Student: How does a nanobody grip a surface that mixes greasy side chains, exposed backbone and an acidic loop? That is the problem at this site on bacterial flavoredoxin.

The target is: MTVDKIPDEAIVIRGGRNRPEDIERGFGTHPSGVTGISVESAIGLSIEQLAAKIPHGQIGVTSVGAVRASGGDVIRTSGRSPSHATLTGLTPQQISSLLTPTIANPAKAN

The starting nanobody is: QVQLQESGGGLVQAGGSLRLSCAASGNSYDLIIMGWYRQAPGKEREFVAAIKFNGIAFYADSVKGRFTISRDNAKNTVYLQMNSLKPEDTAVYYCASNGGLYWGQGTQVTVSS

A model of the two together, with the target as the first chain:
């Protein structure tokens, strides 16, 4: 089965503070065999829309292009939503640098 | 809601420089990550550079060391300084926000040999 390549412009988000220790705690291997952390990534959606199911009050934001420029990748993987993906190929420190500082989750009420 | 307006494109000889600007309007949540993308005739649009609201920048390998992206949050403006231009940099350059949710109209950059 061919996996669709996520375009470089796609936004990437992950709930929580995304400190290196938080990333390391979330590191795992997806059933597809891709090792990394779960993220949400899509084009055509606002940050609020993409974050709609994220329960955390803070989110980290980056782009697929930024991940690839750092030497990693964002691979479409099945998960709890159609925008689920796995960020792979980077250390927890590199991933934290891409996803911090965080912003307030716009999908949560003020 | 978000408006993006590029400027600064034009014709330049190889080895020359250009500075592109993208004036943006919109709320802060629509401008978290800003970027430049380019499309040459007959090719897919490709990533050039992106910059987060905190100033951290990322570059495609093909432009590293030659292009510099920056942003002025007080003016809601993103810049792309392009040095050592090559004919293969010829393209329409687009400003985009938040992973391509909003796009500018594009500005032509033509690099002659």
């Amino acid at each position: 089965m061919t996996v669709d390549k996520i375009p470089d412009e796609a936004i990437v988000i992950r709930g929580g503070r995304n400190r290196p220790e938080d990333i390391e705690r979330g590191f795992g291997t997806h059933p597809s065999g891709v090792t990394g952390i779960s993220v949400e990534s899509a084009i055509g959606l606002s940050i609020e829309q993409l974050a709609a199911k994220i329960p955390h009050g803070q989110i980290g934001v980056t782009s697929v292009g930024a991940v690839r420029a750092s030497g990693g990748d964002v691979i479409r993987t099945s998960g709890r939503s159609p925008s689920h993906a796995t960020l792979t190929g980077l250390t927890p420190q590199q991933i934290s640098s891409l996803l911090t500082p965080t912003i307030a989750n716009p999908a949560k009420a003020n | 809601q978000v408006q993006l307006q590029e400027s600064g494109g034009g014709l330049v000889q190889a080895g020359g420089s250009l500075r592109l600007s993208c004036a943006a309007s919109g709320n802060s949540y629509d401008l978290i990550i800003m970027g430049w993308y380019r499309q040459a005739p007959g090719k897919e649009r490709e990533f050039v550079a992106a910059i987060k609201f905190n100033g951290i920048a990322f570059y495609a390998d093909s432009v590293k060391g030659r292009f510099t992206i920056s942003r002025d949050n007080a003016k809601n403006t993103v810049y792309l300084q392009m040095n050592s231009l090559k004919p293969e940099d010829t393209a329409v350059y687009y400003c985009a926000s938040n992973g391509g949710l909003y796009w500018g109209q594009g500005t032509q950059v033509t690099v002659s040999s």

Tutor: It has to cover nonpolar patches without leaving buried polar groups unpaired. The structures and binding changes here are all computed predictions rather than observations. Numbering runs sequentially along each chain, with no antibody scheme. Each trial makes substitutions in the parent, the best nanobody so far.

Student: The first trial makes Tyr29Asn in CDR1 and Leu101His in CDR3. Tyr29 lies against target Ile103 and Pro106 and hydrogen-bonds to the Ala104 backbone, while Leu101 covers target Gly44, Leu45 and Ser46. What happens?

Tutor: Predicted affinity rises, and this becomes the parent. Asn29 only grazes the target, but His101 hydrogen-bonds to the backbone of target Gly44 and Ser46. Those bonds may help, though either substitution could be responsible.

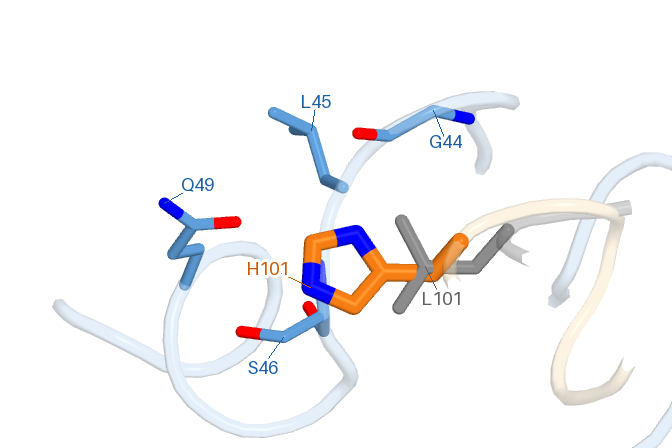
Leu101His beside target Gly44, Leu45 and Ser46, with the old side chain gray, the new one orange and the target blue. Here and below, any dashes link polar atoms that lie close in one sampled model; the text goes by what most predictions agree on, which may be fewer bonds.

Student: Next is Ile32Gly with His101Leu. Ile32, in CDR1, meets target Ile47, Val61 and Ile103, and His101 makes those backbone bonds.

Tutor: Predicted affinity falls sharply, and the complex cannot be modelled reliably. Glycine probably leaves that hydrophobic cluster uncovered, although the histidine's bonds go too.

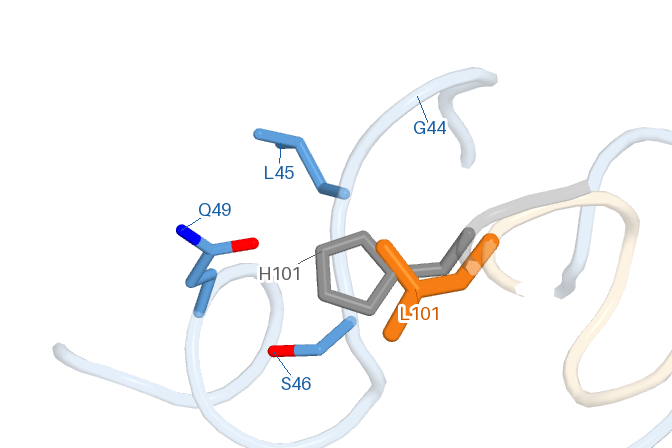
His101Leu near target Gly44, Leu45 and Ser46.

Student: What about Ile33Trp and Gly99Asn? Ile33, in CDR1, rests on target Ile11, Thr62 and Ser63; Gly99, in CDR3, brushes target Glu9, Ile11 and Ile43.

Tutor: There is a large fall in predicted affinity, with no dependable binding geometry. Both residues grow, so crowding near target Ile11 is plausible.

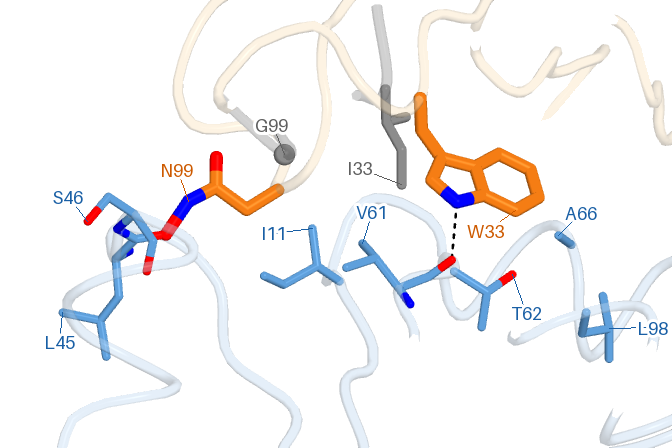
Ile33Trp and Gly99Asn with target Ile11, Val61 and Thr62.

Student: In CDR2, Asn54 lightly touches target Thr100 and Pro101, and Phe58 lies over target Ser63, Gly65 and Ala66. How do Asn54Gln and Phe58Ile fare?

Tutor: Predicted affinity falls steeply, and the nanobody's placement becomes uncertain. Small residues at the start of a target helix offer a shallow surface, which a flat ring may cover better than a branched chain.

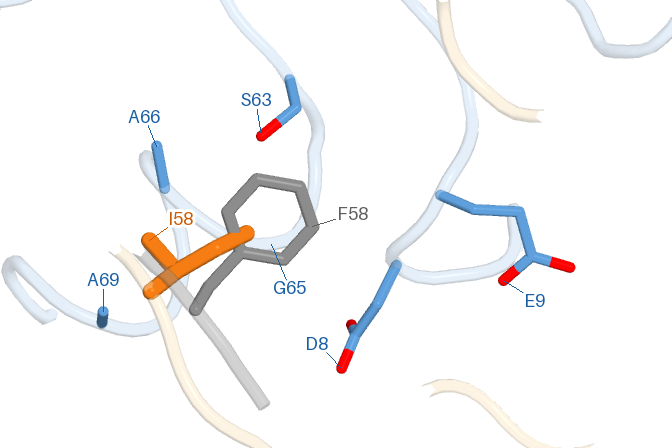
Phe58Ile near target Ser63, Gly65 and Ala66.

Student: Suppose Phe58Ile comes with Ile56Gly instead, at a CDR2 position that skims target Ala66 and Ser97?

Tutor: Predicted affinity falls, though less drastically. Gly56 makes no lasting contact, and Ile58 keeps only target Ala66 of the ring's partners. Reduced coverage of the helix is a likely cost.

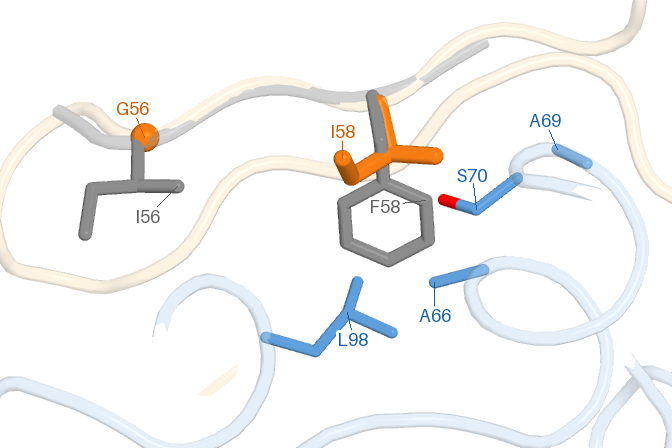
Phe58Ile and Ile56Gly near target Ala66, Ala69 and Leu98, with the old binder laid onto the new pose.

Student: Then Phe53Leu and Gly99Trp? Phe53, in CDR2, just reaches target Pro101, and Gly99 sits by target Glu9 and Ile11.

Tutor: The fall in predicted affinity is large, and no trustworthy complex emerges. There may be no room for an indole where glycine sat, but losing the Phe53 ring could also matter.

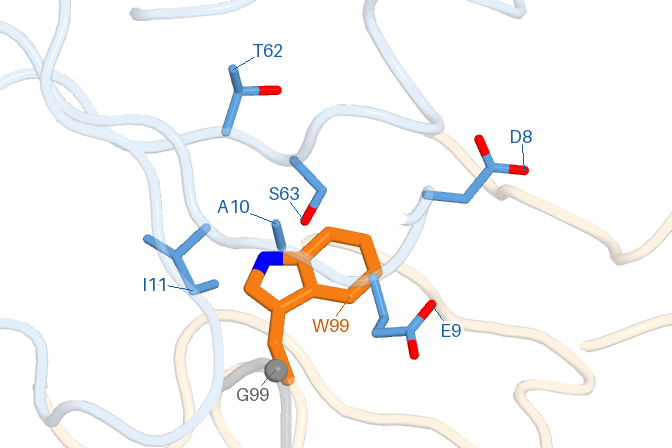
Gly99Trp near target Glu9, Ala10 and Ile11, with the variant laid onto the parent's pose.

Student: Phe58Lys and His101Ser replace the ring over target Gly65 and Ala66 and the histidine bonded to target Gly44 and Ser46. The result?

Tutor: Predicted affinity falls a long way, leaving the binding mode unresolved. Lysine brings charge to a largely nonpolar patch and serine has little reach, so both contacts may suffer.

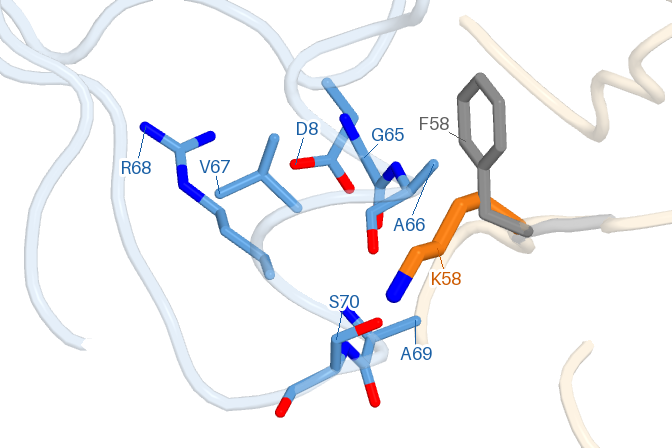
Phe58Lys near target Gly65, Ala66 and Ala69, with the variant laid onto the parent's pose.

Student: How about Phe58Leu, over the same helix, with Asn98Ser? Asn98, in CDR3, leans on target Ile47.

Tutor: Again predicted affinity falls sharply. Leu58 still meets target Gly65 and Ala66 but loses Ser63, while Ser98 only skims target Ile11 and Leu45 through Ile47. Looser packing is possible, though these modest shifts hardly explain so large a fall.

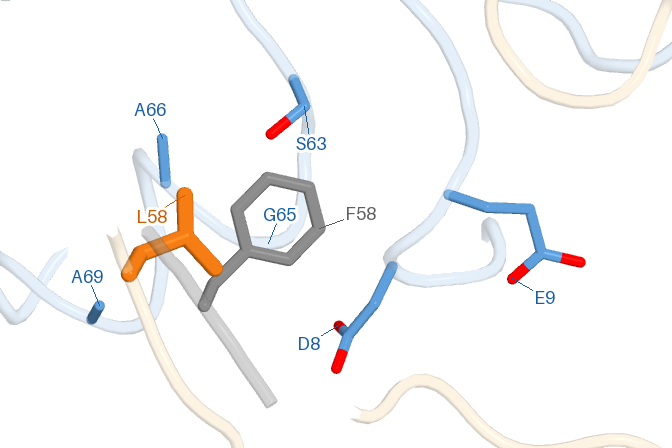
Phe58Leu beside target Ser63, Gly65 and Ala66.

Student: Now Ile32Tyr and Phe58Gly, one at the target's Ile47, Val61 and Ile103 cluster, the other over its helix.

Tutor: Predicted affinity falls heavily, without a credible arrangement of the chains. Tyrosine may overfill the cluster, while glycine leaves nothing to cover the helix.

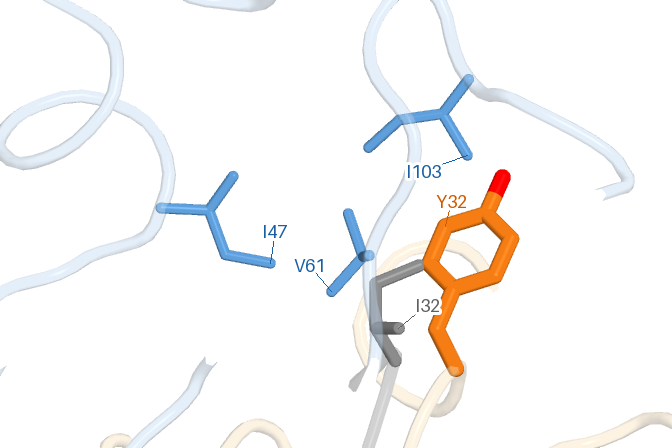
Ile32Tyr among target Ile47, Val61 and Ile103.

Student: What of Asn54Phe and Gly99Tyr? The old residues make only light contact, Asn54 near target Pro101 and Gly99 near target Glu9.

Tutor: They bring a steep fall in predicted affinity and no reliable structure. Every larger residue tried at binder position 99 accompanies such a fall, suggesting tight space, although none comes alone.

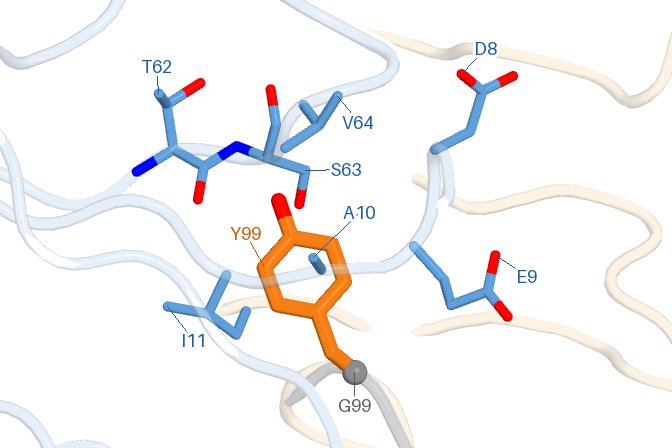
Gly99Tyr near target Glu9, Ala10 and Ile11, with the variant laid onto the parent's pose.

Student: And Phe53Leu with Phe58Val, exchanging the rings by target Pro101 and Ala66 for aliphatic chains?

Tutor: Predicted affinity falls far below the parent's, and the docking is uncertain. Both positions stay hydrophobic, so size and shape probably matter as well as greasiness.

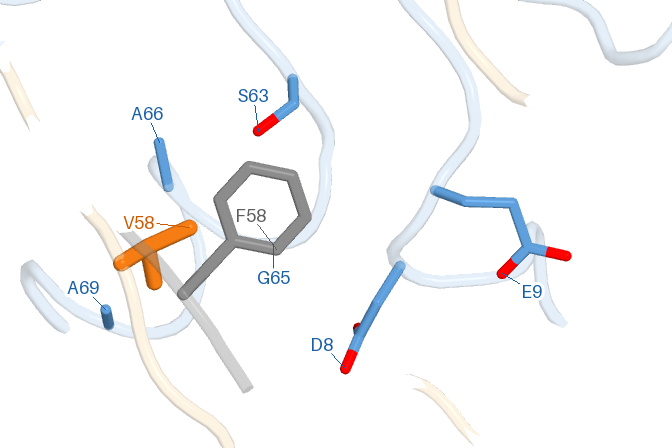
Phe58Val near target Ser63, Gly65 and Ala66.

Student: Take Ile33Gln and Lys52Gln. Ile33 contacts target Ile11, Thr62 and Ser63; Lys52, in CDR2, hydrogen-bonds to the backbone of target Val61 and Leu98.

Tutor: Predicted affinity falls greatly, and no convincing complex forms. Glutamine is shorter than lysine and uncharged, so it may serve those backbone carbonyls poorly. At position 33 it replaces nonpolar packing with an amide.

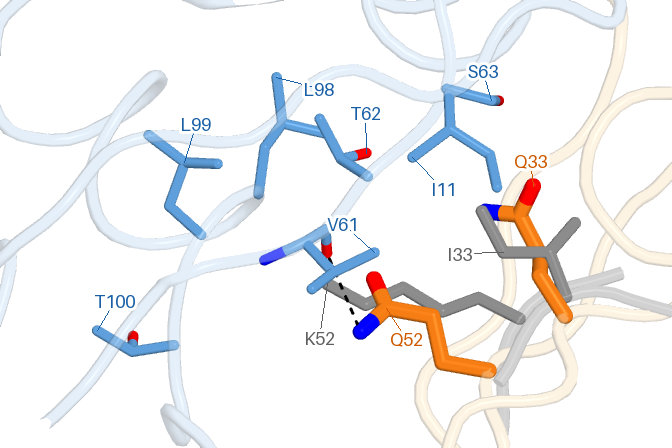
Lys52Gln and Ile33Gln near target Val61, Thr62 and Leu98.

Student: What do Asn98Ser and His101Leu do together? Asn98 touches target Ile47, and His101 bonds to the target's Gly44 and Ser46 backbone.

Tutor: Predicted affinity rises, making this the new parent. Ser98 settles against target Ile11, and Leu101 covers target Gly44 through Ser46. Elsewhere, binder Asp30 gains contact with target Ser46 and a hydrogen bond to the Ile47 backbone, while binder Gly99 bonds backbone to backbone with target Glu9. The smaller serine may let the loops seat better. Both substitutions appeared earlier in losing pairs, so a pair's result cannot be pinned on each member.

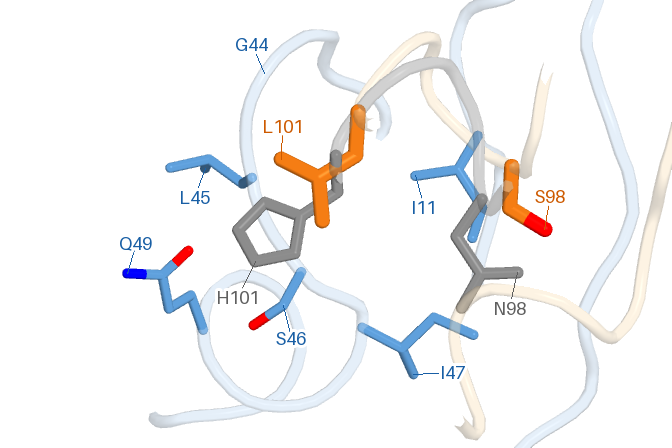
His101Leu and Asn98Ser with target Ile11, Leu45, Ser46 and Ile47.

Student: From that parent come Gly100Arg and Leu101Asn in CDR3. Gly100 grazes target Glu9, and Leu101 spans target Gly44 through Ser46.

Tutor: Predicted affinity falls sharply. Arg100 meets target Leu45 and Ser46, with a bond between its backbone and Leu45's, while Asn101 shifts to target Ile43. Binder Asp30 loses its contacts, and binder Ile33 loses target Val61. The loop seems to rearrange at its neighbors' expense.

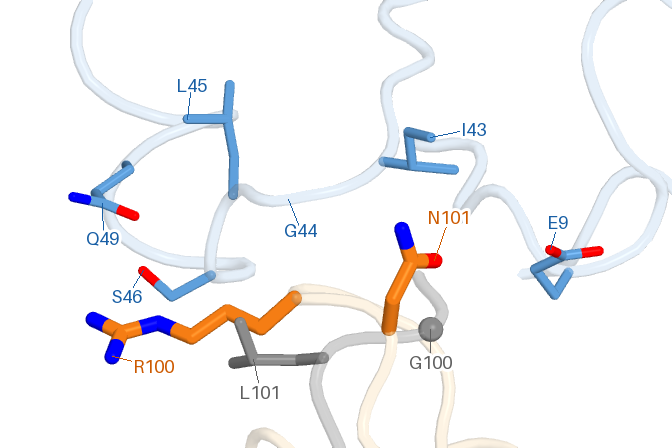
Leu101Asn and Gly100Arg near target Ile43, Leu45 and Ser46.

Student: What about Asn29Leu and Phe53Met? Asn29 brushes target Ile47, Ile103 and Pro106, and in this parent Phe53 rests on target Pro101 and Ile103.

Tutor: Predicted affinity falls. Leu29 reaches target Pro106, but Met53 finds no steady partner. The binder also loses Asp30's hydrogen bond and Ser98's contact with target Ile11. Flexible methionine may cover proline less well than a ring does.

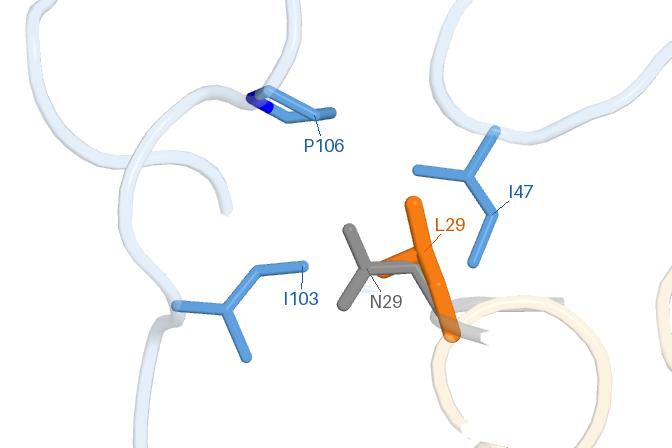
Asn29Leu near target Ile47, Ile103 and Pro106.

Student: Asn29Thr and Leu101Tyr alter that same light contact and the leucine over target Gly44 through Ser46. How do they do?

Tutor: The fall in predicted affinity is large. Thr29 meets target Ile47 and Pro106, and Tyr101 keeps leucine's partners, yet the binder's Asp30 contacts vanish, as does its Ile33 contact with target Val61. Either substitution might displace CDR1.

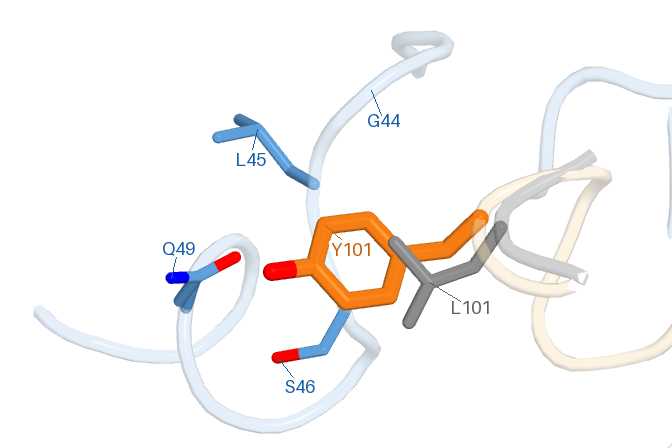
Leu101Tyr beside target Gly44, Leu45 and Ser46.

Student: Then Lys52Ala with Phe53Trp? Lys52 now bonds to the backbone of target Val61, Leu98 and Thr100, beside Phe53 on target Pro101 and Ile103.

Tutor: Predicted affinity falls steeply. Trp53 retains the ring's partners, but Ala52 loses touch with the target, and binder Asp30 and Ser98 lose their contacts too. Removing the lysine's hydrogen bonds is the likelier cause.

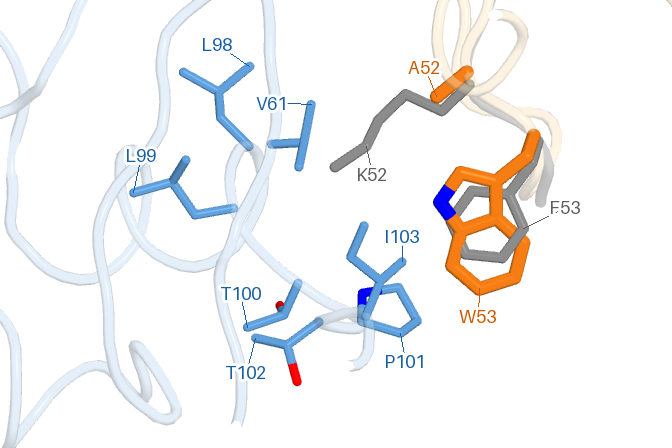
Lys52Ala and Phe53Trp near target Val61, Leu98, Thr100 and Pro101.

Student: And Phe53Arg with Leu101Glu, putting charges where the parent covers target Pro101 and Ile103, and Gly44 through Ser46?

Tutor: Predicted affinity falls by a wide margin. Arg53 makes no persistent contact. Glu101 hydrogen-bonds to the target's Ser46 backbone but gives up Gly44 and Leu45, and binder Asp30 loses its hydrogen bond. The new bond apparently cannot repay the lost packing.

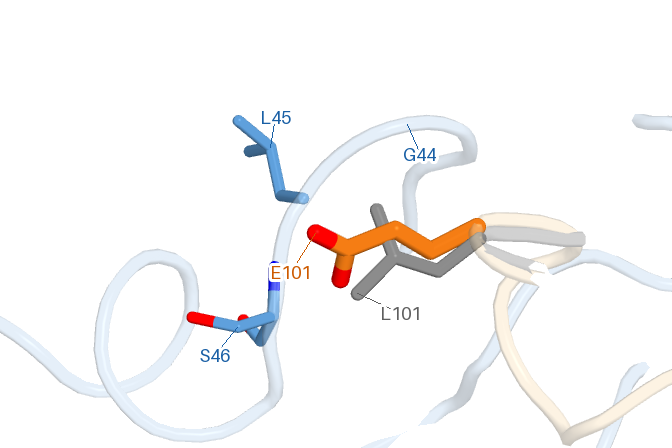
Leu101Glu beside target Gly44, Leu45 and Ser46.

Student: Which design comes out best overall?

Tutor: The parent from the thirteenth trial, with predicted affinity far above the start and a confidently modelled interface. It carries Tyr29Asn and Asn98Ser, with position 101 back to leucine.

Its sequence is: QVQLQESGGGLVQAGGSLRLSCAASGNSNDLIIMGWYRQAPGKEREFVAAIKFNGIAFYADSVKGRFTISRDNAKNTVYLQMNSLKPEDTAVYYCASSGGLYWGQGTQVTVSS

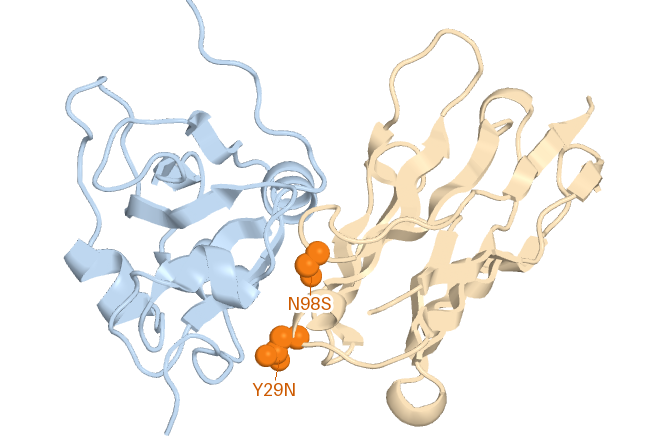
The final complex, with the target pale blue, the binder pale orange and side chains differing from the start as orange spheres.

Student: So what does this target want from a binder?

Tutor: The predictions favor medium-sized hydrophobic side chains, binder Ile32 and Ile33, around target Val61, and aromatic rings, Phe53 and Phe58, over target Pro101 and Ala66 respectively. They favor Lys52 and Asp30 bonding to target backbone. In CDR3 they favor small Ser98, Gly99 and Gly100, followed by Leu101 over target Gly44 through Ser46, where histidine also appears workable. The binder's framework, never varied, meets target Asp8 and Glu9 through Tyr37, Phe47 and Trp103, with a salt bridge from Arg45 to Glu9.

Substitutions always come in pairs here, so each preference is an inference. Still, the predictions argue against bulk at binder position 99, shortening Lys52, replacing Phe58, putting charge on the nonpolar patches, and gaining a local contact at the cost of Asp30's hold on the target.